# Editing a minibinder against enamine/imine deaminase

The target is enamine/imine deaminase from Pseudomonadota.

Target sequence: MAMIERIETGIAPSSAPISDAVRAGKHVWLVAIAEDPVSGEIVAGGIEAQARRCIQNLEIAVKAAGGSLRNLVMVQIFLIDSADASGMNAVYREFFTEQPFPVRATVVVKELLAEGLRIEMTATAVLG

Starting binder: SSFEEVRNLAAAGKVFKLVEELLESKSEQEALKIMREIYRQVKENAPNISREDLEKLLSIFKRMTGYYGSKALVKLLRKAIAEADAAN

The predicted pose of the binder on its target:
Amino acid sequence: MAMIERIETGIAPSSAPISDAVRAGKHVWLVAIAEDPVSGEIVAGGIEAQARRCIQNLEIAVKAAGGSLRNLVMVQIFLIDSADASGMNAVYREFFTEQPFPVRATVVVKELLAEGLRIEMTATAVLG
Amino acid sequence: SSFEEVRNLAAAGKVFKLVEELLESKSEQEALKIMREIYRQVKENAPNISREDLEKLLSIFKRMTGYYGSKALVKLLRKAIAEADAAN
């Protein structure tokens, strides 16, 4: 049985019982929001700035687990406004440039639970 | 006062030592942890750091790029300098 390990990402910690990255064997589970990794504040600048910060935080977290964005196999994207989908996708394409791409679901939810937050992502990675 | 000067030197010295450790860091995760500690020390001790030293720190972090860069630190340092100016 593979041990469940919390991965220290260096991103500003949550006071809630939430990990940014957990690894078991070759599998990693990840979550990221559009927070400045030093201050923990939600970044300004609308969906494009937040999507960029969110994916950058996801990249920080998966690198801390020993992988890269190339190891992502599944990405779930939560938005609060369907009008944001185009801007989010434009940023997403900057980071996910090589096949195979991870599977992806994108949904619009009623709200996200941090003031000003427009995007949250979860992901699963498989390390080599 | 001489006590205030010693306190100011000690607070600034702690932060500059962390900057040295940051430049010696070997990973993004290590650098990020040190930057968070610098952020905390400045946020908690800004009144005990001289305006001159706050300006030196700002100059350093304004020029940093890549994983050493931090908009949050630059913003915090600008706020601390503005507060020091208002107190004088």

Every structure and binding outcome here is computed, not measured.

## 1. Lysine at position 36

Problem: Is lysine in place of the binder's Arg36 likely to harm binding?

Solution: Yes, predicted binding is weaker, so the starting design remains the reference, our best so far. Both side chains reach from helix 2 to hydrogen-bond with the target's Gly10 backbone and touch its Val38, but lysine loses arginine's contacts with target Ala12 and Pro13. Arginine's broad, flat tip probably covers this loop better.

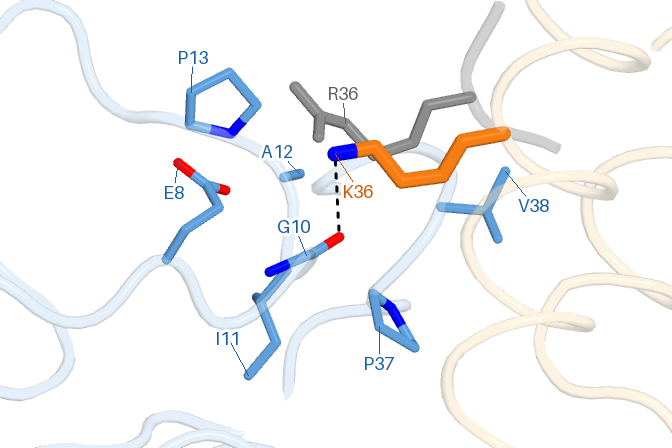
Lysine (orange) in place of Arg36 (gray), with target residues including Gly10, Ala12, Pro13 and Val38 in blue. Here and below, any dashes link polar atoms that lie close in one sampled model; the description keeps to bonds found in a majority of the models.

## 2. Lysine at 29, alanine at 32

Problem: Do lysine in place of Gln29 and alanine in place of Leu32 leave binding intact?

Solution: No, they are predicted to impair it severely, and the mutant cannot be placed reliably on the target. In the reference, Gln29 touches target Thr9 and Ala64, while Leu32 nestles among target Gly10, Ile11, Pro37 and Ile60. Either helix 2 edit could be responsible, and neither is kept.

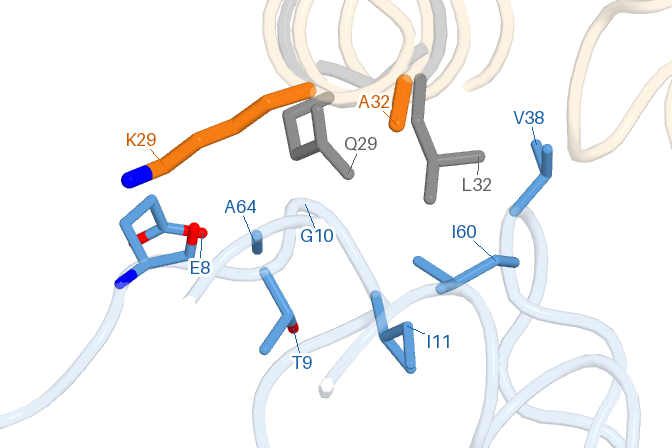
Lysine 29 and alanine 32 overlaid on the reference pose, near target Thr9, Ile11, Ile60 and Ala64.

## 3. Lysine at position 29

Problem: Imagine the reference with only lysine in place of Gln29. How would its affinity compare?

Solution: Predicted affinity is lower, and Gln29 stays. Lysine gives up target Thr9 and Ala64 and only grazes Glu8, suggesting that a long, charged side chain fits poorly here. The loss is milder than the double mutant's, so alanine at 32 probably added to that damage.

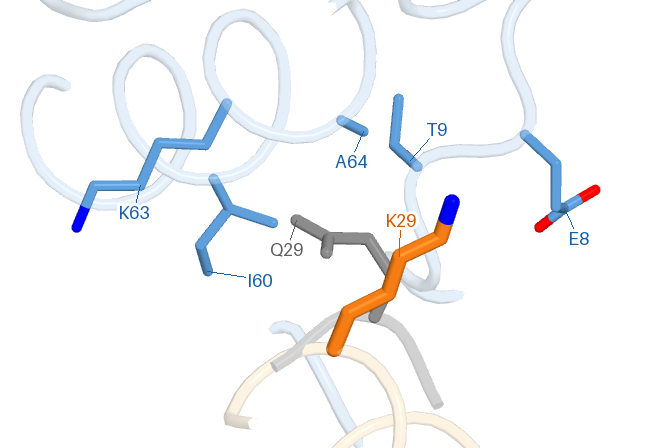
Lysine in place of Gln29, beside target Glu8, Thr9 and Ala64.

## 4. Asparagine at position 32

Problem: Does the binder bind better with asparagine in place of Leu32?

Solution: No, it is predicted to bind far worse, with no dependable bound arrangement. Asparagine is close to leucine in size but polar, so the target patch around Ile11, Pro37 and Ile60 appears to need a hydrophobic partner. Leu32 stays.

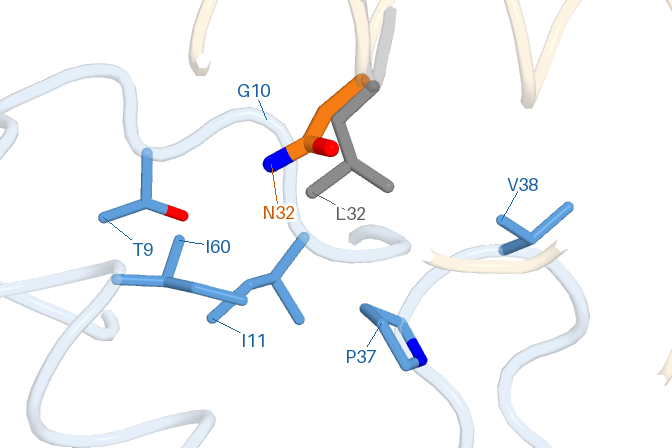
Asparagine in place of Leu32, overlaid on the reference pose near target Ile11, Pro37 and Ile60.

## 5. Glutamine at 28, phenylalanine at 72

Problem: Are glutamine in place of Glu28 and phenylalanine in place of Ala72 likely to be harmful?

Solution: No, the pair is predicted to be neutral, and the reference stands. In helix 2, Glu28 rests against target Ile60, whereas glutamine just brushes Ile60 and Lys63. In helix 4, phenylalanine keeps alanine's contact with target Asp36 and adds Ser39, Glu41 and Val43. The edits may offset each other, or neither may matter much.

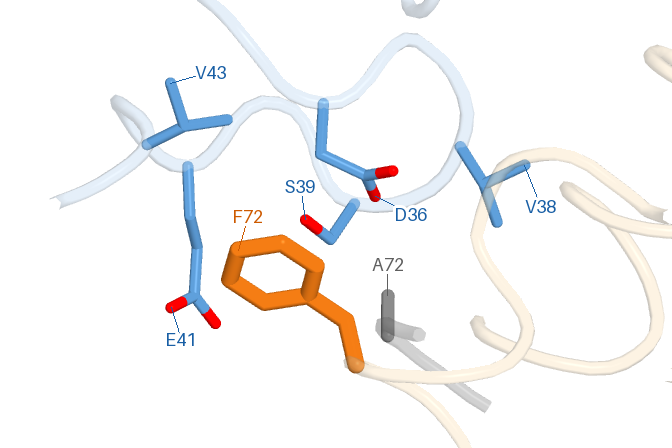
Phenylalanine in place of Ala72, beside target Asp36, Ser39, Glu41 and Val43.

## 6. Valine at position 29

Problem: Does valine in place of Gln29 leave binding intact?

Solution: Yes, and it improves predicted binding, making this mutant the new reference. Valine retains target Thr9 and Ala64 and adds Glu8, while the binder's Glu28 gains a salt bridge to target Lys63. A compact, nonpolar side chain seems to suit the methyl groups of threonine and alanine better than glutamine or lysine does.

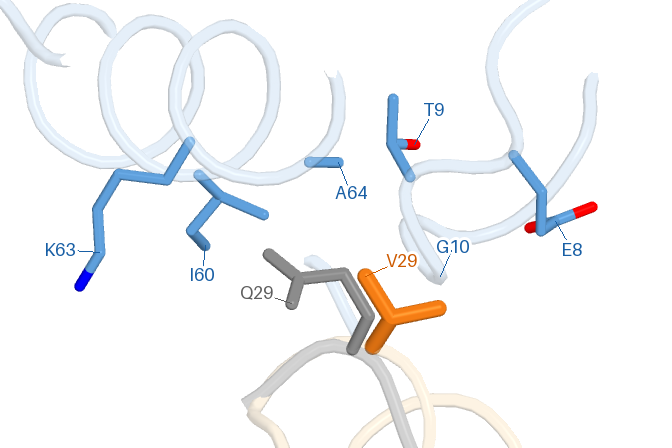
Valine in place of Gln29, beside target Glu8, Thr9 and Ala64.

## 7. Proline at position 36

Problem: How would affinity compare with proline in place of Arg36?

Solution: Computed affinity falls far below the reference's, and no convincing complex emerges. Proline cannot supply arginine's hydrogen bond to target Gly10 or match its reach across Ala12, Pro13 and Val38. It may also distort helix 2. Arg36 stays.

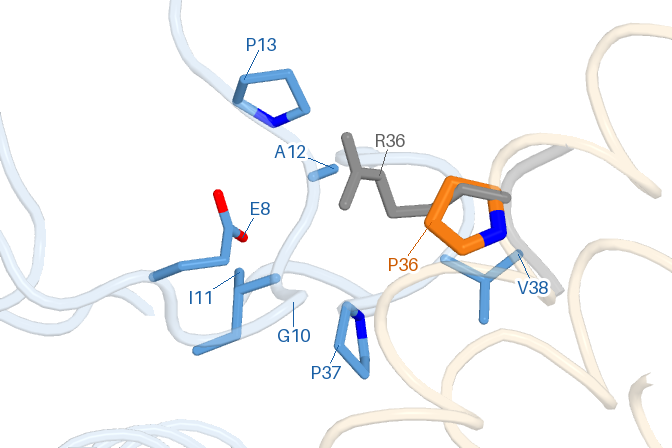
Proline in place of Arg36, overlaid on the reference pose near target Gly10, Ala12 and Pro13.

## 8. Arginine at position 72

Problem: Is binding better with arginine in place of Ala72?

Solution: No, it is predicted to be worse, so Ala72 stays. Arginine still touches target Asp36, and adds contact with Ser39, a salt bridge to Glu41 and a hydrogen bond to the Ile42 backbone. These apparently favorable contacts do not explain the loss.

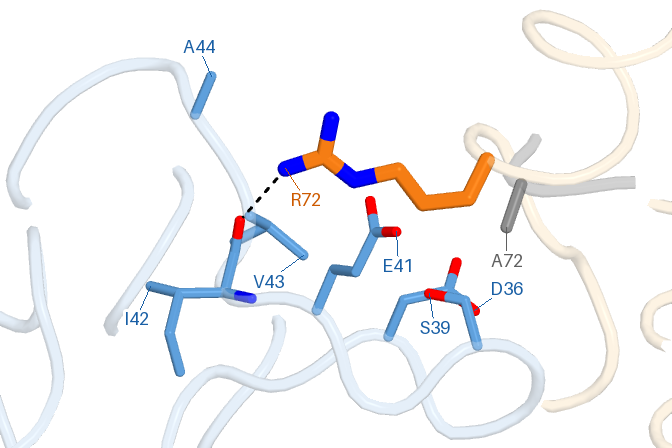
Arginine in place of Ala72, beside target Asp36, Ser39, Glu41 and Ile42.

## 9. Lysine at 36, alongside Val29

Problem: With Val29 now present, does lysine in place of Arg36 enhance affinity?

Solution: No, predicted affinity is sharply diminished, and this time the binder's placement is uncertain. Lysine has now fallen short in both backgrounds, which suggests that positive charge alone cannot replace arginine's fit against the target loop from Gly10 to Pro13. The edit is dropped.

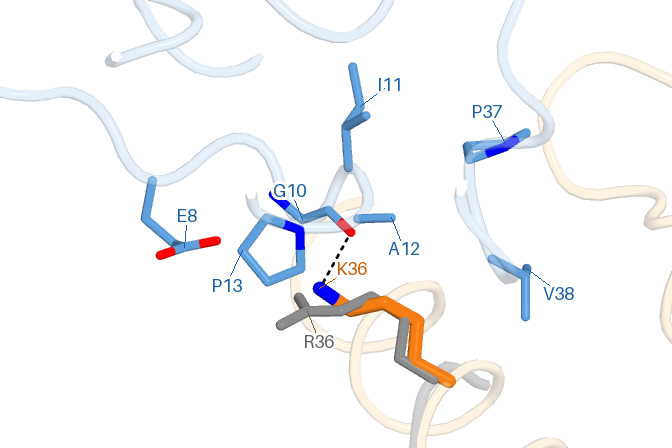
Lysine in place of Arg36, near target Gly10, Ala12, Pro13 and Val38.

## 10. Phenylalanine at 32, valine at 35

Problem: Are phenylalanine in place of Leu32 and valine in place of Met35 likely to be harmful?

Solution: Yes, the predicted harm is large, leaving no trustworthy bound structure, and neither is kept. Phenylalanine may crowd leucine's site among target Gly10, Pro37 and Ile60. Valine may miss methionine's contact with target Val38 or weaken helix 2. Their effects cannot be separated.

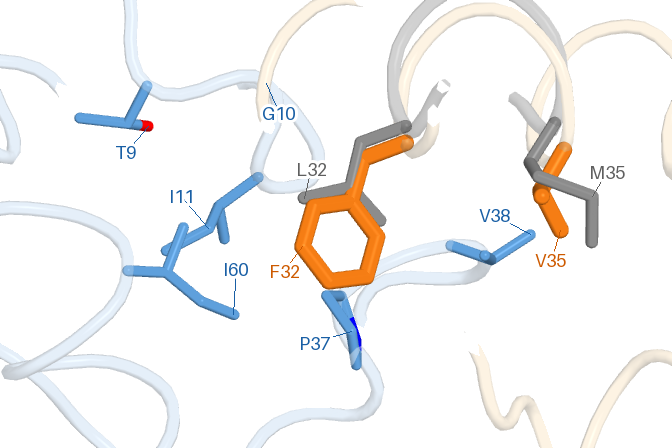
Phenylalanine 32 and valine 35, near target Gly10, Pro37, Val38 and Ile60.

## 11. Glycine at 33, glutamate at 72

Problem: Does binding survive glycine in place of Lys33 and glutamate in place of Ala72 intact?

Solution: No, predicted binding suffers badly, and both are dropped. Lys33 lies against target Glu8, whereas glycine only skims Gly10 and may loosen helix 2. Glutamate extends alanine's contact with target Asp36 to Ser39 and Glu41, putting negative charge beside acidic residues. Either edit could contribute.

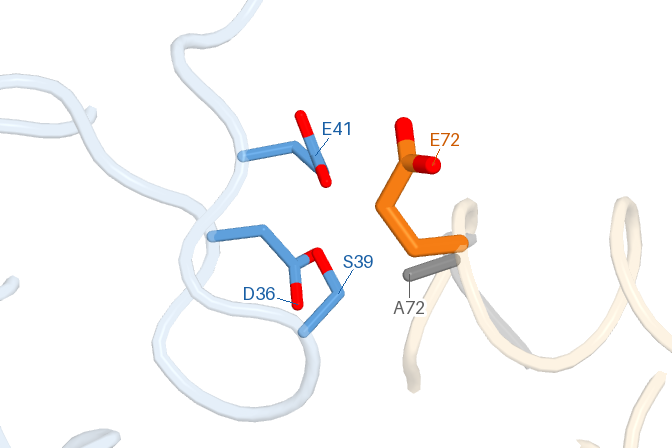
Glutamate in place of Ala72, beside target Asp36, Ser39 and Glu41.

## 12. Threonine at 32, serine at 36

Problem: Picture threonine in place of Leu32 and serine in place of Arg36. How would affinity compare?

Solution: It is predicted to be much lower, with no reliable binding position, so the reference holds. These short, polar residues probably cannot reproduce leucine's packing against target Pro37 and Ile60 or arginine's reach to Gly10 and Pro13. Each edit's share of the loss is unknown.

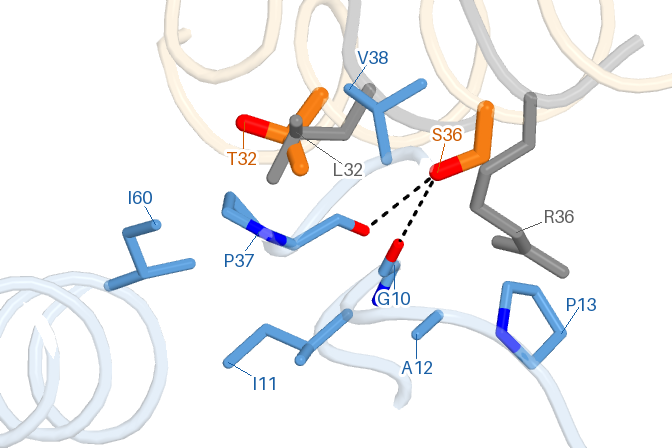
Threonine 32 and serine 36 overlaid on the reference pose, near target Gly10, Pro13, Pro37 and Ile60.

## 13. Proline at position 68

Problem: Does the binder bind better with proline in place of Tyr68?

Solution: Yes, modelled binding improves, and this mutant becomes the reference. Tyr68 sits in a binder loop with no lasting target contact, while proline settles against target Ile60. Its ring may extend the hydrophobic interface and stiffen the loop in a useful shape.

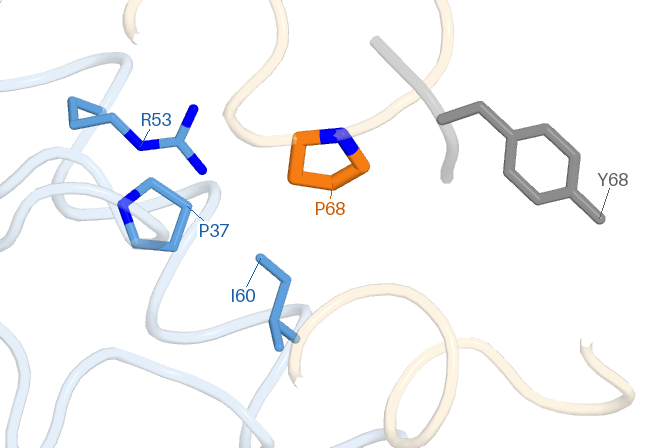
Proline in place of Tyr68, with the previous binder overlaid on the new pose, near target Pro37, Arg53 and Ile60.

## 14. Glutamine at position 39

Problem: Does the mutant with glutamine in place of Tyr39 show enhanced affinity?

Solution: No, computed affinity drops steeply, and the complex cannot be modelled with confidence. Tyr39, in helix 2, lies against the target's Val38 and Ser39. Its aromatic ring probably offers that loop a broad surface that flexible glutamine lacks. Tyrosine stays.

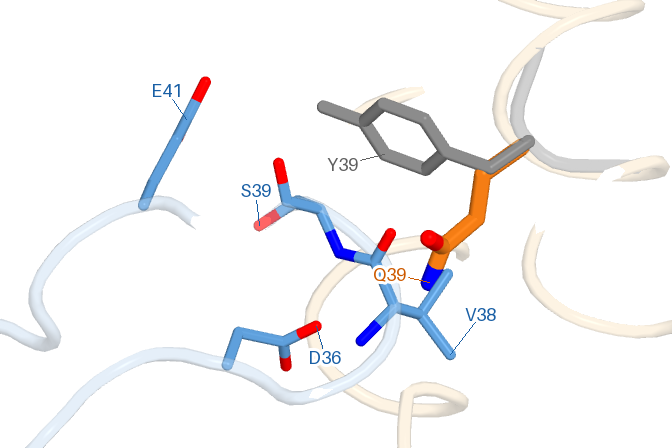
Glutamine in place of Tyr39, overlaid on the reference pose near target Val38 and Ser39.

## 15. Leucine at 33, lysine at 35

Problem: Are leucine in place of Lys33 and lysine in place of Met35 likely to be harmful?

Solution: No, the pair is predicted to be beneficial, and both join the reference. Leucine rests against target Glu8 and Gly10, which Lys33 by now only grazes, and lysine at 35 preserves methionine's contact with target Val38. Among other shifts, the binder's Lys75 gains a salt bridge to target Glu41, while its Glu28 loses one to target Lys63. Closer packing at 33 may help, but neither edit is tested alone.

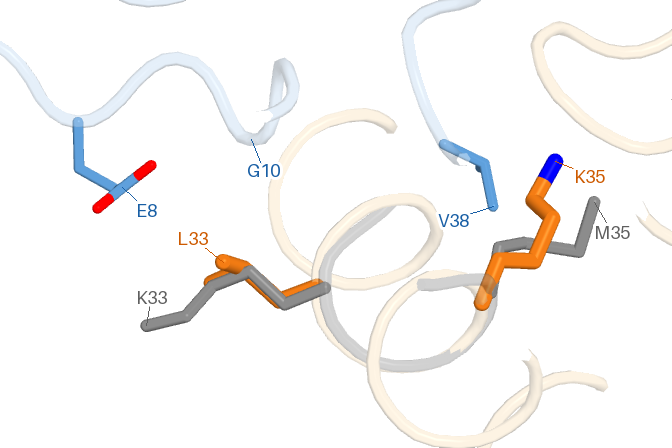
Leucine 33 and lysine 35, beside target Glu8, Gly10 and Val38.

## 16. Aspartate at position 47

Problem: Does aspartate in place of Pro47 leave binding intact?

Solution: Yes, predicted binding is essentially untouched. Neither residue in this binder loop makes persistent contact with the target, and the reference keeps Pro47.

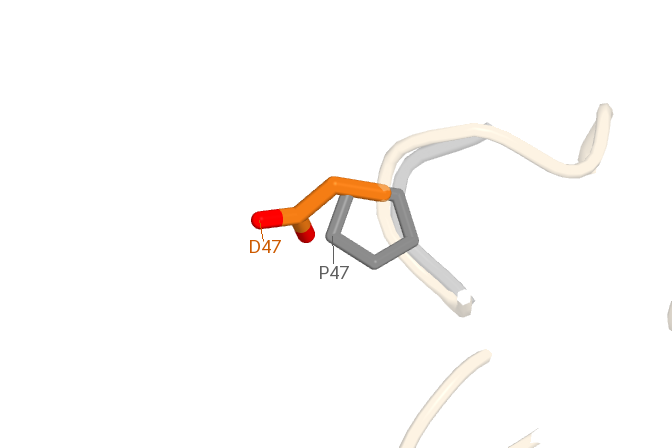
Aspartate in place of Pro47, with no target residue near enough to show.

## 17. Glutamate at position 71

Problem: Suppose the only edit is glutamate in place of Lys71. How would affinity compare?

Solution: Expected affinity is roughly unchanged, and Lys71 stays. Neither side chain at this helix 4 position steadily engages the target, which probably explains why reversing the charge matters so little.

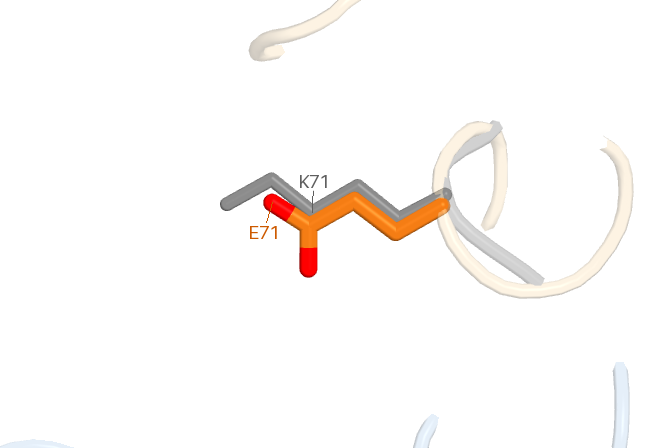
Glutamate in place of Lys71, with no target residue close enough to draw.

## 18. Lysine at position 8

Problem: Is binding better with lysine in place of the binder's Asn8?

Solution: No, it is predicted to be about the same. This helix 1 position has no consistent target contact before or after, and the edit is not carried forward.

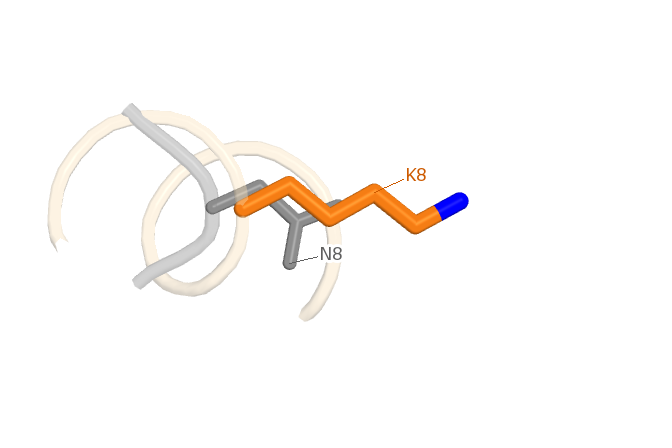
Lysine in place of Asn8, too far from the target for its residues to appear.

## What this target wants

The best design carries Val29, Leu33, Lys35 and Pro68. It is predicted to bind far better than the start, with a confidently modelled interface.

Final binder: SSFEEVRNLAAAGKVFKLVEELLESKSEVEALLIKREIYRQVKENAPNISREDLEKLLSIFKRMTGYPGSKALVKLLRKAIAEADAAN

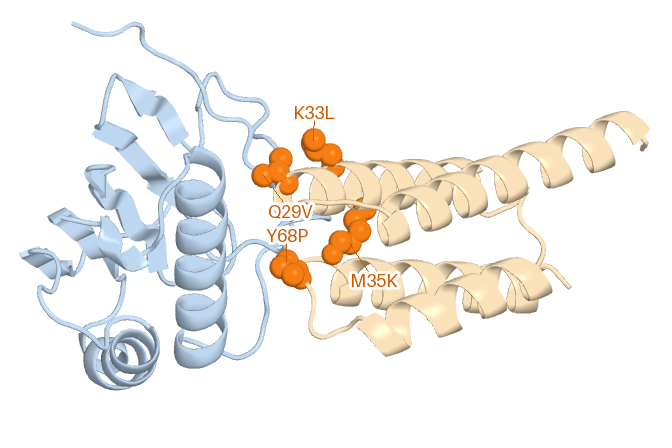
The final complex, with the target pale blue, the binder pale orange and side chains that differ from the start as orange spheres.

The predictions favor an interface carried by the binder's helix 2. They prefer leucine at 32 against target Gly10, Pro37 and Ile60, arginine at 36 to hydrogen-bond with the target's Gly10 backbone and cover the adjoining loop, and tyrosine at 39 against target Val38 and Ser39.

Around that core, they favor compact, nonpolar residues: valine at 29 by target Thr9 and Ala64, and proline at 68 by target Ile60. Leucine at 33 and lysine at 35 are favored as a pair. On helix 4, small alanine suffices at 72, and Lys75 pairs with target Glu41.

The predictions argue against polar asparagine at 32, lysine or proline at 36, glutamine at 39, lysine at 29 and arginine at 72. Other replacements for Leu32, and glycine at 33 with glutamate at 72, also look risky, though they appear only in double mutants. Extra contacts do not guarantee better predicted binding, and the edits that stay clear of the target change little.